Student: Which surface of the target, the synthetic peptide design 2L4HC2_24, does this antibody Fv cover?

Tutor: A helical face where leucines lie among many glutamates, lysines and arginines. Everything said here about structure and binding comes from computed predictions, with nothing measured.

Student: The target sequence is GSHMGTDTDELLRLAKEQAELLKEIKKLVEEIARLVKEIQEDPSDELLKTLAELVRKLKELVEDMERSMKEQLYIIKKQKS

The starting heavy (HC) and light (LC) variable domains, each numbered sequentially, are VH: QVQLVESGGGVVQPGRSLRLSCAASGFTISSYRMHWIRQSPGKGLEWVAIIRLDGDDTYYADSVKGRFTISRDNSKNTLYLQMNSLRAEDTAVYYCAKYNPIPSPNGRNGPVWGQGTTVTVSS VL: DIQMTQSPSTLSTSVGDRVTITCRASQSIIDSLAWYQQKPGKAPKLLIYKASILQSGVPSRFSGSGSGTEFTLTISSLQPDDFATYYCQQDLSLFTFGQGTKLEIK

A model of the two together, with the target as the first chain:
């Protein structure tokens, strides 16, 4: 019915969201890796501050992924009851 | 239907305090990073403060650091901005915002702004 | 802190014109840039996120490009509804906004 179709649309939306988050996490990890190499060659307070900012952004993306996964699990558990 | 409603603005004299409130509905405020952003005729849009998922993890713009405090009450699903030692340059419309750095492709989890509350600091 | 410099500050233009607004970051923000449109008395409306991705419901005449420190918003054929103020915003490290670009009728 329409309720089952609505839940299916939500699960698809959440899967797409998680795929986008994974792409962004990968990009950020690659940027962090490049920055670490730069710091090893020429450490500075500015580069270390930038690294801390990128790591904080990575934490935020992981938090968003966890929230998305929790919402997905809630919908799946609701369907099984 | 995610919604944010700010309140508590008004006209006050310099040096006084105000507390702004932002009531959230349609989502759990503690699950998202929440922001205050202000807009003044002279400076346009200016970010003011963030409170992250750990409620003690807060950051402020240099222009308000030491004078403003962001907080939330999870039992009321409400965000606050305590503004002390107000100055003329704090005159602005204040918005609260829920922000996701990667909005959903369908726009459902995109950033949500309230309608704003006006603070005027004048003698 | 990451500073965002937007240009021009004001642009006088006509319906049908192609409009380009630029935004420069003081350090690389990768692609963590959003564009907002704001009309008087209204909250800002998200147009583009991650430098180039169009928000749902935004007309295709809007586009964004750039990465690193240089970004552009383009309106391919200006419509009457597009006269507004536009802001860029980075979200890599907290938030910072550009000072805005006001599009005016010539």
């Amino acid at each position: 019915g329409s309720h089952m179709g609505t839940d299916t649309d939500e699960l698809l939306r959440l899967a797409k969201e998680q795929a986008e988050l994974l792409k962004e996490i990968k990009k950020l990890v690659e940027e962090i890796a490049r920055l670490v190499k730069e710091i090893q060659e020429d450490p500075s307070d500015e580069l270390l501050k930038t690294l801390a900012e990128l790591v904080r952004k990575l934490k935020e993306l992981v938090e968003d992924m966890e929230r998305s996964m929790k919402e997905q699990l809630y919908i799946i558990k609701k369907q099984k009851s | 239907q995610v919604q944010l409603v700010e309140s508590g603005g008004g006209v006050v004299q310099p040096g006084r305090s105000l507390r702004l409130s932002c009531a959230a509905s349609g989502f759990t405020i503690s699950s998202y990073r929440m922001h205050w952003i202000r807009q003044s005729p002279g400076k346009g849009l200016e970010w003011v403060a963030i409170i992250r998922l750990d409620g003690d993890d807060t950051y402020y713009a240099d222009s308000v650091k030491g004078r403003f405090t962001i907080s939330r009450d999870n039992s009321k699903n409400t965000l606050y901005l305590q503004m002390n030692s107000l100055r003329a340059e704090d005159t602005a419309v204040y918005y609260c915002a829920k922000y996701n750095p990667i909005p959903s492709p369908n726009g459902r989890n995109g950033p949500v702004w309230g309608q704003g509350t006006t603070v005027t600091v004048s003698s | 802190d990451i500073q965002m410099t937007q240009s021009p500050s004001t642009l006088s233009t006509s319906v049908g014109d192609r409009v380009t607004i630029t935004c420069r970051a003081s350090q690389s923000i990768i692609d963590s840039l959003a564009w907002y449109q704001q009309k008087p008395g209204k909250a800002p409306k998200l147009l583009i996120y991650k430098a180039s991705i169009l928000q749902s419901g935004v007309p295709s005449r809007f586009s964004g490009s750039g990465s690193g420190t240089e970004f552009t918003l383009t309106i391919s054929s200006l419509q009457p509804d597009d006269f507004a103020t536009y802001y860029c915003q980075q979200d890599l490290s907290l938030f910072t906004f550009g000072q805005g670009t006001k599009l005016e009728i010539k």

What does HC Y32H do in CDR-H1?

Tutor: It is predicted to be harmless, and the parent sequence stays. Histidine still rests against target R67 but loses tyrosine's hydrogen bond to it, suggesting that bond is dispensable.

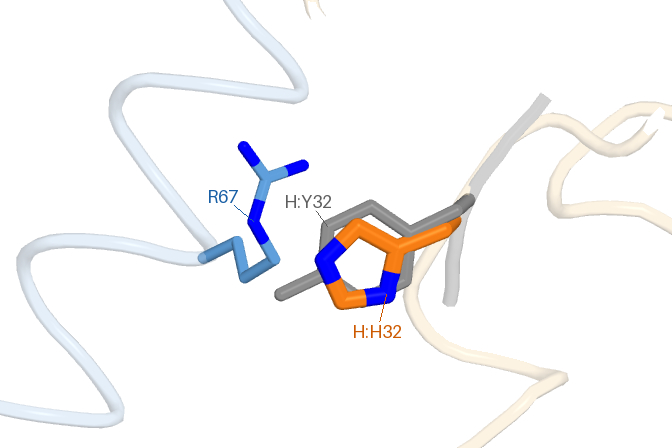
HC Y32H beside target R67, with the old side chain gray, the new one orange and target residues blue. These views use one predicted model apiece and draw its polar contacts as dashes; some don't hold up in repeat predictions, and the text doesn't count them.

Student: And HC P101N, in CDR-H3?

Tutor: This is expected to enhance affinity and enters the parent sequence. Proline only leans on target D64. Asparagine contacts target K57 and L61 and hydrogen-bonds to K57 and D64, with a backbone bond to D64 too. Its amide can both donate and accept, which probably suits these oppositely charged neighbors.

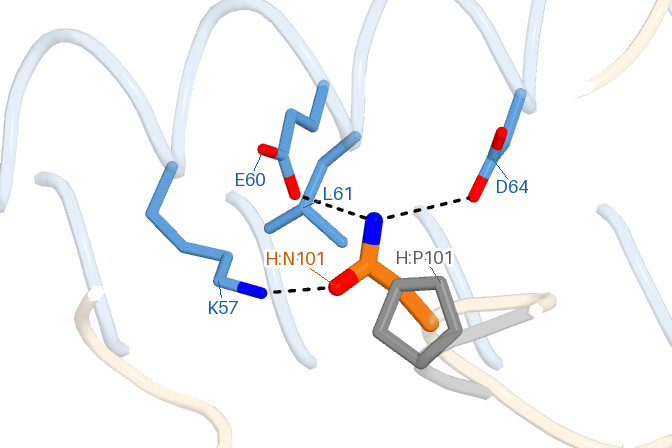
HC P101N with target K57, E60, L61 and D64.

Student: What about HC R33K in CDR-H1 with HC R52Y in CDR-H2?

Tutor: The design comes out far behind in the prediction, with no reliable placement on the target. In the parent sequence, HC R33 forms salt bridges with target E60, E63 and D64, and HC R52 with E60. Lysine may not span that acidic cluster, and tyrosine is uncharged, but either could be responsible.

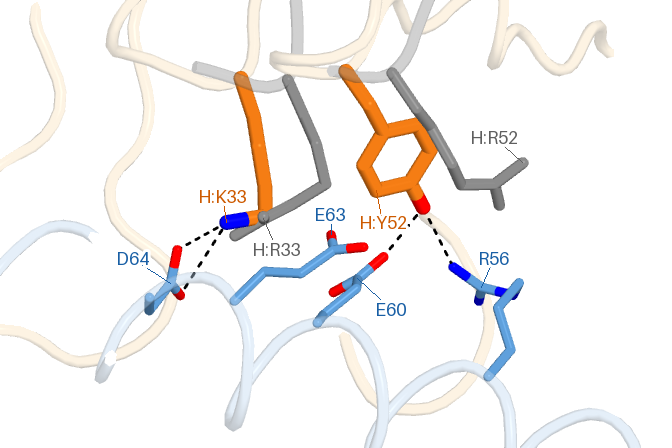
HC R33K and R52Y with target R56, E60, E63 and D64.

Student: How does HC L53F in CDR-H2 fare with HC I102T in CDR-H3?

Tutor: The pair is predicted to be harmful. Phenylalanine keeps leucine's contact with target E63. Isoleucine covers target E20, L21 and E24, whereas threonine reaches only L21. Lost nonpolar coverage is a plausible cause, though CDR-H2 also loses contacts with target R56.

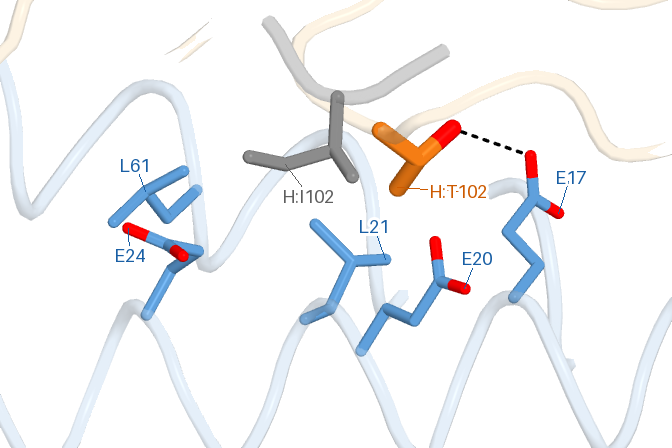
HC I102T with target E17, E20, L21, E24 and L61.

Student: What happens with LC L92Y, in CDR-L3?

Tutor: It is expected to reduce affinity. Leucine fits against target L54 and K57, while tyrosine keeps only L54, and LC Q27 loses its hydrogen bond to target E53. The ring may fit this spot less well.

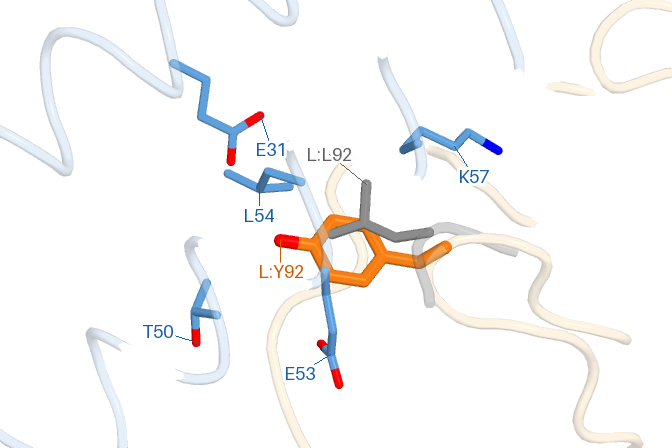
LC L92Y with target E31, T50, E53, L54 and K57.

Student: And HC S104N, in CDR-H3?

Tutor: The prediction hardly moves, so serine stays. It only grazes target R13, and asparagine finds no lasting partner. The loop's links to target E10, R13 and E17 also go, apparently at little cost.

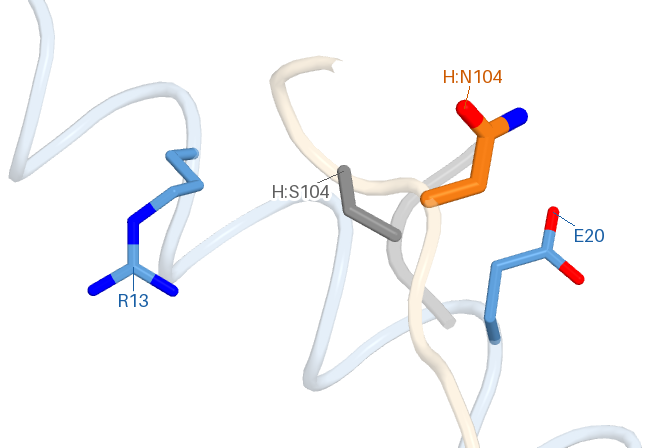
HC S104N with target R13 and E20.

Student: What of HC N100G with HC N109G, both in CDR-H3?

Tutor: Together they come out ahead in the prediction and join the parent sequence. Neither glycine makes much contact, and the bond from HC N109 to target E17 disappears. However, HC I102 now reaches E17, HC S104 meets target R13, and HC Y32 bonds to target E71. Glycine's flexibility may let the loop settle, though neither substitution can be credited alone.

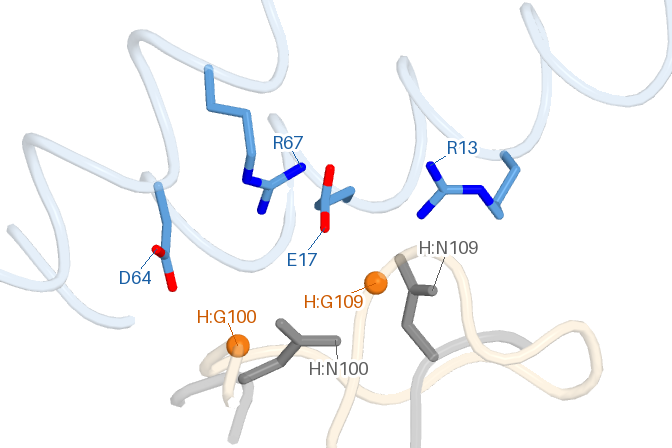
HC N100G and N109G with target R13, E17, D64 and R67.

Student: How about HC L53Y with HC S104M?

Tutor: That design is predicted to be very harmful. Tyrosine keeps the contact with target E63 and adds a hydrogen bond to D64, while methionine trades target R13 for E17. HC D54 now lies near target E63, a possible repulsion, but the contacts don't clearly explain so large a drop.

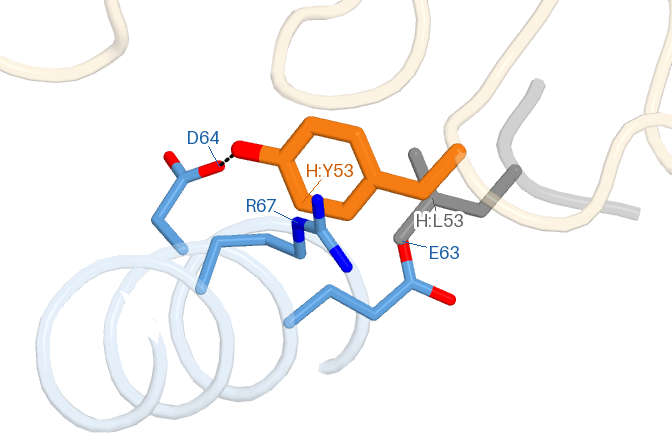
HC L53Y with target E63, D64 and R67.

Student: And HC R33Y with LC K50R, in CDR-L2?

Tutor: A large reduction in affinity is expected, and the model cannot place the Fv with confidence. Tyrosine cannot reproduce arginine's salt bridges to target E60, E63 and D64. LC K50 pairs with target E24, and arginine preserves its charge, so the HC substitution is the likelier culprit.

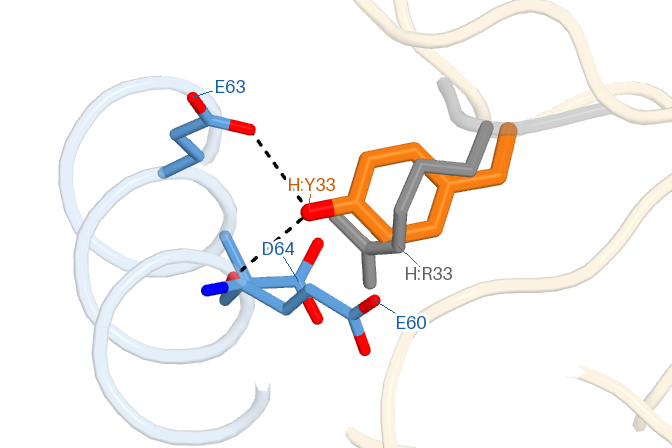
HC R33Y with target E60, E63 and D64.

Student: What do HC N101Y and HC S104Q do together?

Tutor: They are predicted to be harmless but bring no gain, so neither is kept. Tyrosine retains target L61 and the backbone bond to D64, exchanging side-chain bonds to K57 and D64 for one to E60. Glutamine bonds to target R13 and touches E17. Losses elsewhere, including the HC Y32 bond to target E71, may offset these additions.

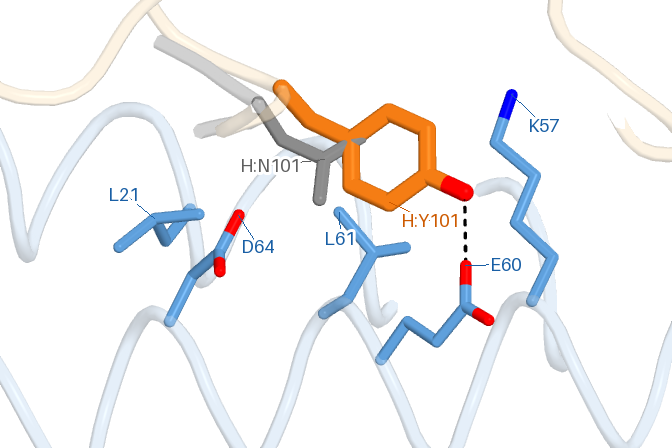
HC N101Y with target L21, K57, E60, L61 and D64.

Student: What about HC R108Q, in CDR-H3?

Tutor: It comes out level in the prediction, leaving the parent sequence unchanged. The salt bridge to target E10 gives way to simple contact with E10 and R13, so positive charge seems optional here.

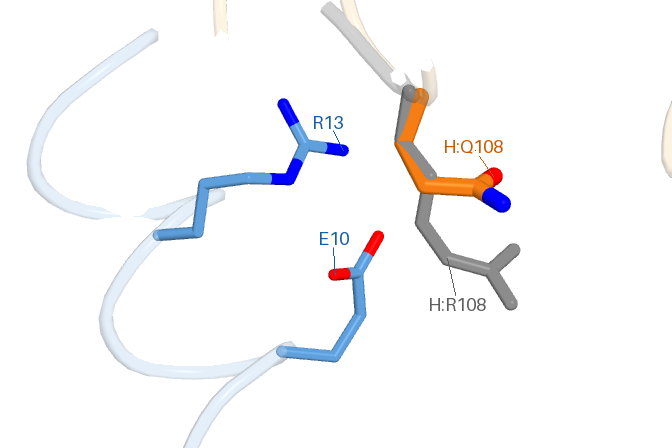
HC R108Q with target E10 and R13.

Student: And HC Y32F with LC D31S, in CDR-L1?

Tutor: This pair is predicted to be helpful and is carried forward. Phenylalanine stays against target R67 without tyrosine's bonds to R67 and E71. Serine gives up aspartate's salt bridge to target K27 but also removes a negative charge near target E24. Relieving that repulsion might outweigh the lost bonds, though neither substitution appears alone.

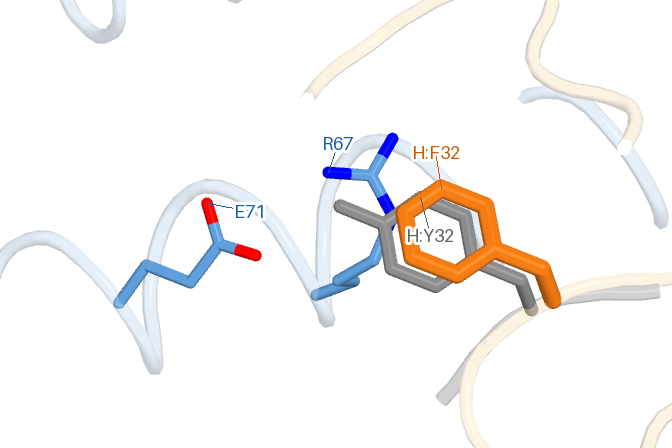
HC Y32F with target R67 and E71.

Student: How do HC S31T in CDR-H1 and LC D91G in CDR-L3 fare?

Tutor: They come out behind in the prediction. Threonine turns a faint contact with target R67 into a closer one with a backbone hydrogen bond, and glycine keeps aspartate's backbone bond to target K57. Those contacts don't explain the decline, although removing an acid near K57 could matter.

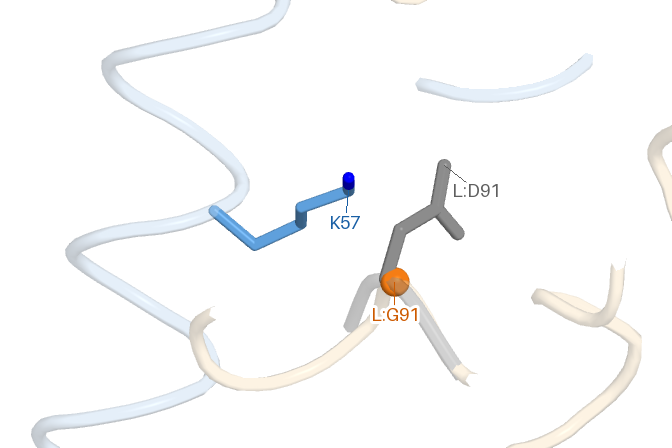
LC D91G with target K57.

Student: What about HC R108Y with LC D91T?

Tutor: Affinity is expected to fall. Arginine only brushes target E10, R13 and R67 in this parent sequence, whereas tyrosine hydrogen-bonds to target E71. Threonine preserves the backbone bond to target K57 but again removes the acid. Either substitution could carry the cost.

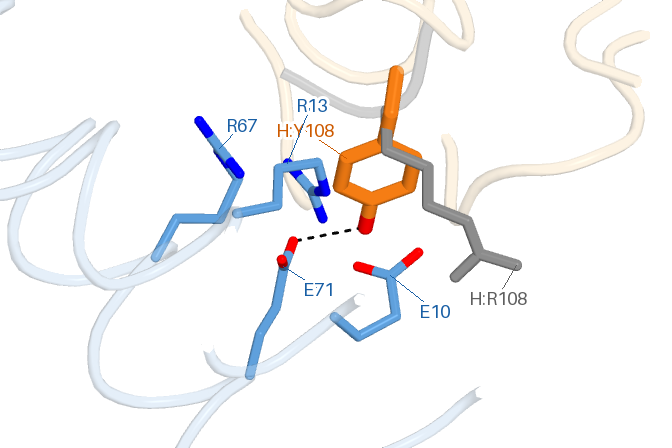
HC R108Y with target E10, R13, R67 and E71.

Student: And HC F32V with HC R33W?

Tutor: The design falls far behind in the prediction, with no trustworthy bound arrangement. Valine removes the ring that lies against target R67, and tryptophan offers no charge to target E60, E63 and D64. Every replacement of HC R33 has gone this way, which implicates the arginine, although each has a companion substitution.

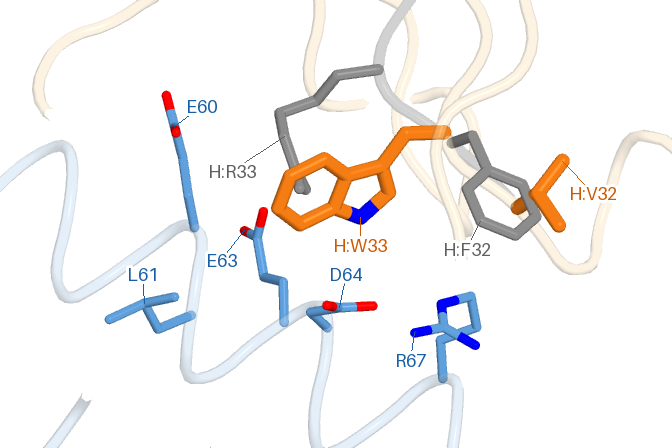
HC F32V and R33W with target E60, L61, E63, D64 and R67.

Student: What happens with LC D91N and LC L92T?

Tutor: They are predicted to be harmful. Asparagine keeps the backbone bond to target K57, but threonine loses leucine's contact with target L54 and scarcely reaches K57. A new salt bridge from LC K50 to target E24 evidently doesn't compensate. Lost nonpolar contact, lost charge or both may be responsible.

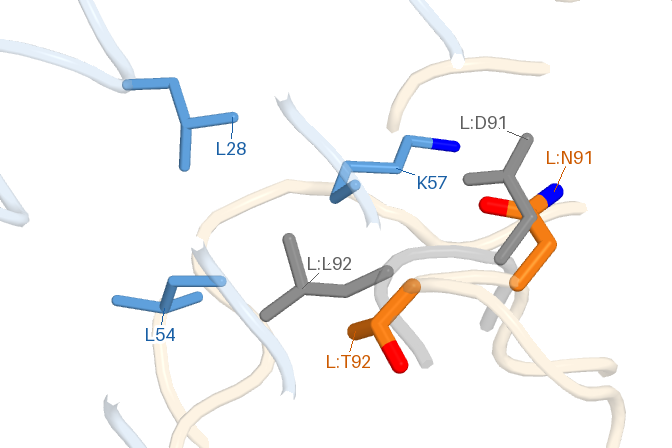
LC D91N and L92T with target L28, L54 and K57.

Student: And HC D57E, in CDR-H2?

Tutor: It is expected to leave affinity about the same, so aspartate stays. The longer glutamate loses the salt bridge to target R56 and only skims K59, suggesting that bridge contributes little.

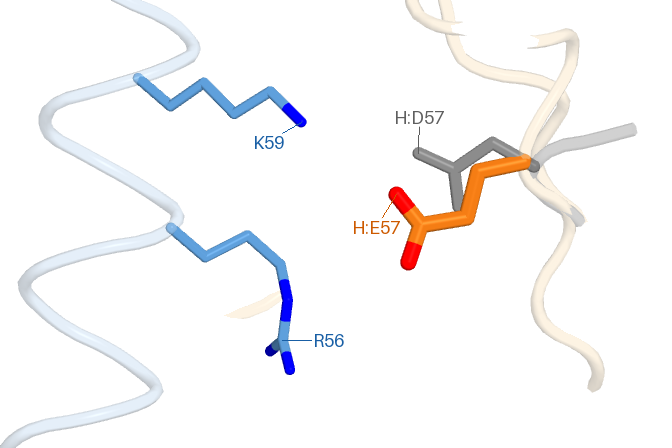
HC D57E with target R56 and K59.

Student: Which design is best overall?

Tutor: The one carrying HC Y32F, N100G, P101N and N109G with LC D31S. It comes out far ahead of the start in the prediction, with a confidently modelled interface.

Its sequence is VH: QVQLVESGGGVVQPGRSLRLSCAASGFTISSFRMHWIRQSPGKGLEWVAIIRLDGDDTYYADSVKGRFTISRDNSKNTLYLQMNSLRAEDTAVYYCAKYGNIPSPNGRGGPVWGQGTTVTVSS VL: DIQMTQSPSTLSTSVGDRVTITCRASQSIISSLAWYQQKPGKAPKLLIYKASILQSGVPSRFSGSGSGTEFTLTISSLQPDDFATYYCQQDLSLFTFGQGTKLEIK

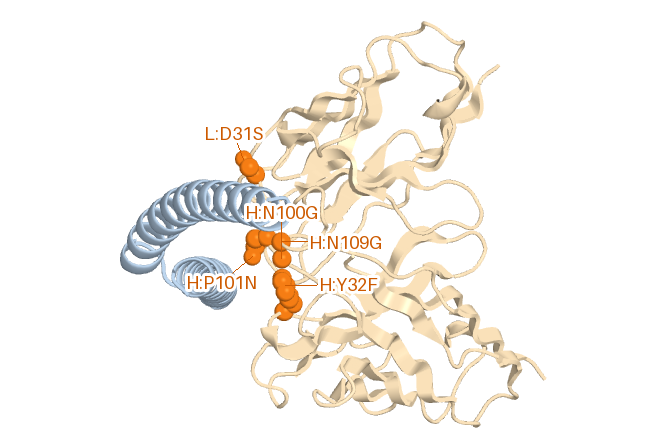
The final complex, with the target pale blue, the binder pale orange and side chains that differ from the start as orange spheres.

Student: So what does this target want from a binder?

Tutor: The predictions favor arginine at HC 33, facing target E60, E63 and D64, and a hydrogen-bonding side chain such as asparagine at HC 101, reaching across K57, L61 and D64. They favor aliphatic residues at HC 102 against target L21 and at LC 92 against L54. From paired substitutions, they more tentatively support glycines at HC 100 and 109, phenylalanine at HC 32, serine at LC 31 and aspartate at LC 91. HC 104 and 108 tolerate some polar alternatives.

They argue against replacing HC R33 or LC L92 and, less firmly, against aromatic rings at HC 53. Extra hydrogen bonds alone are a poor guide, since several designs gain one and still come out behind in the prediction.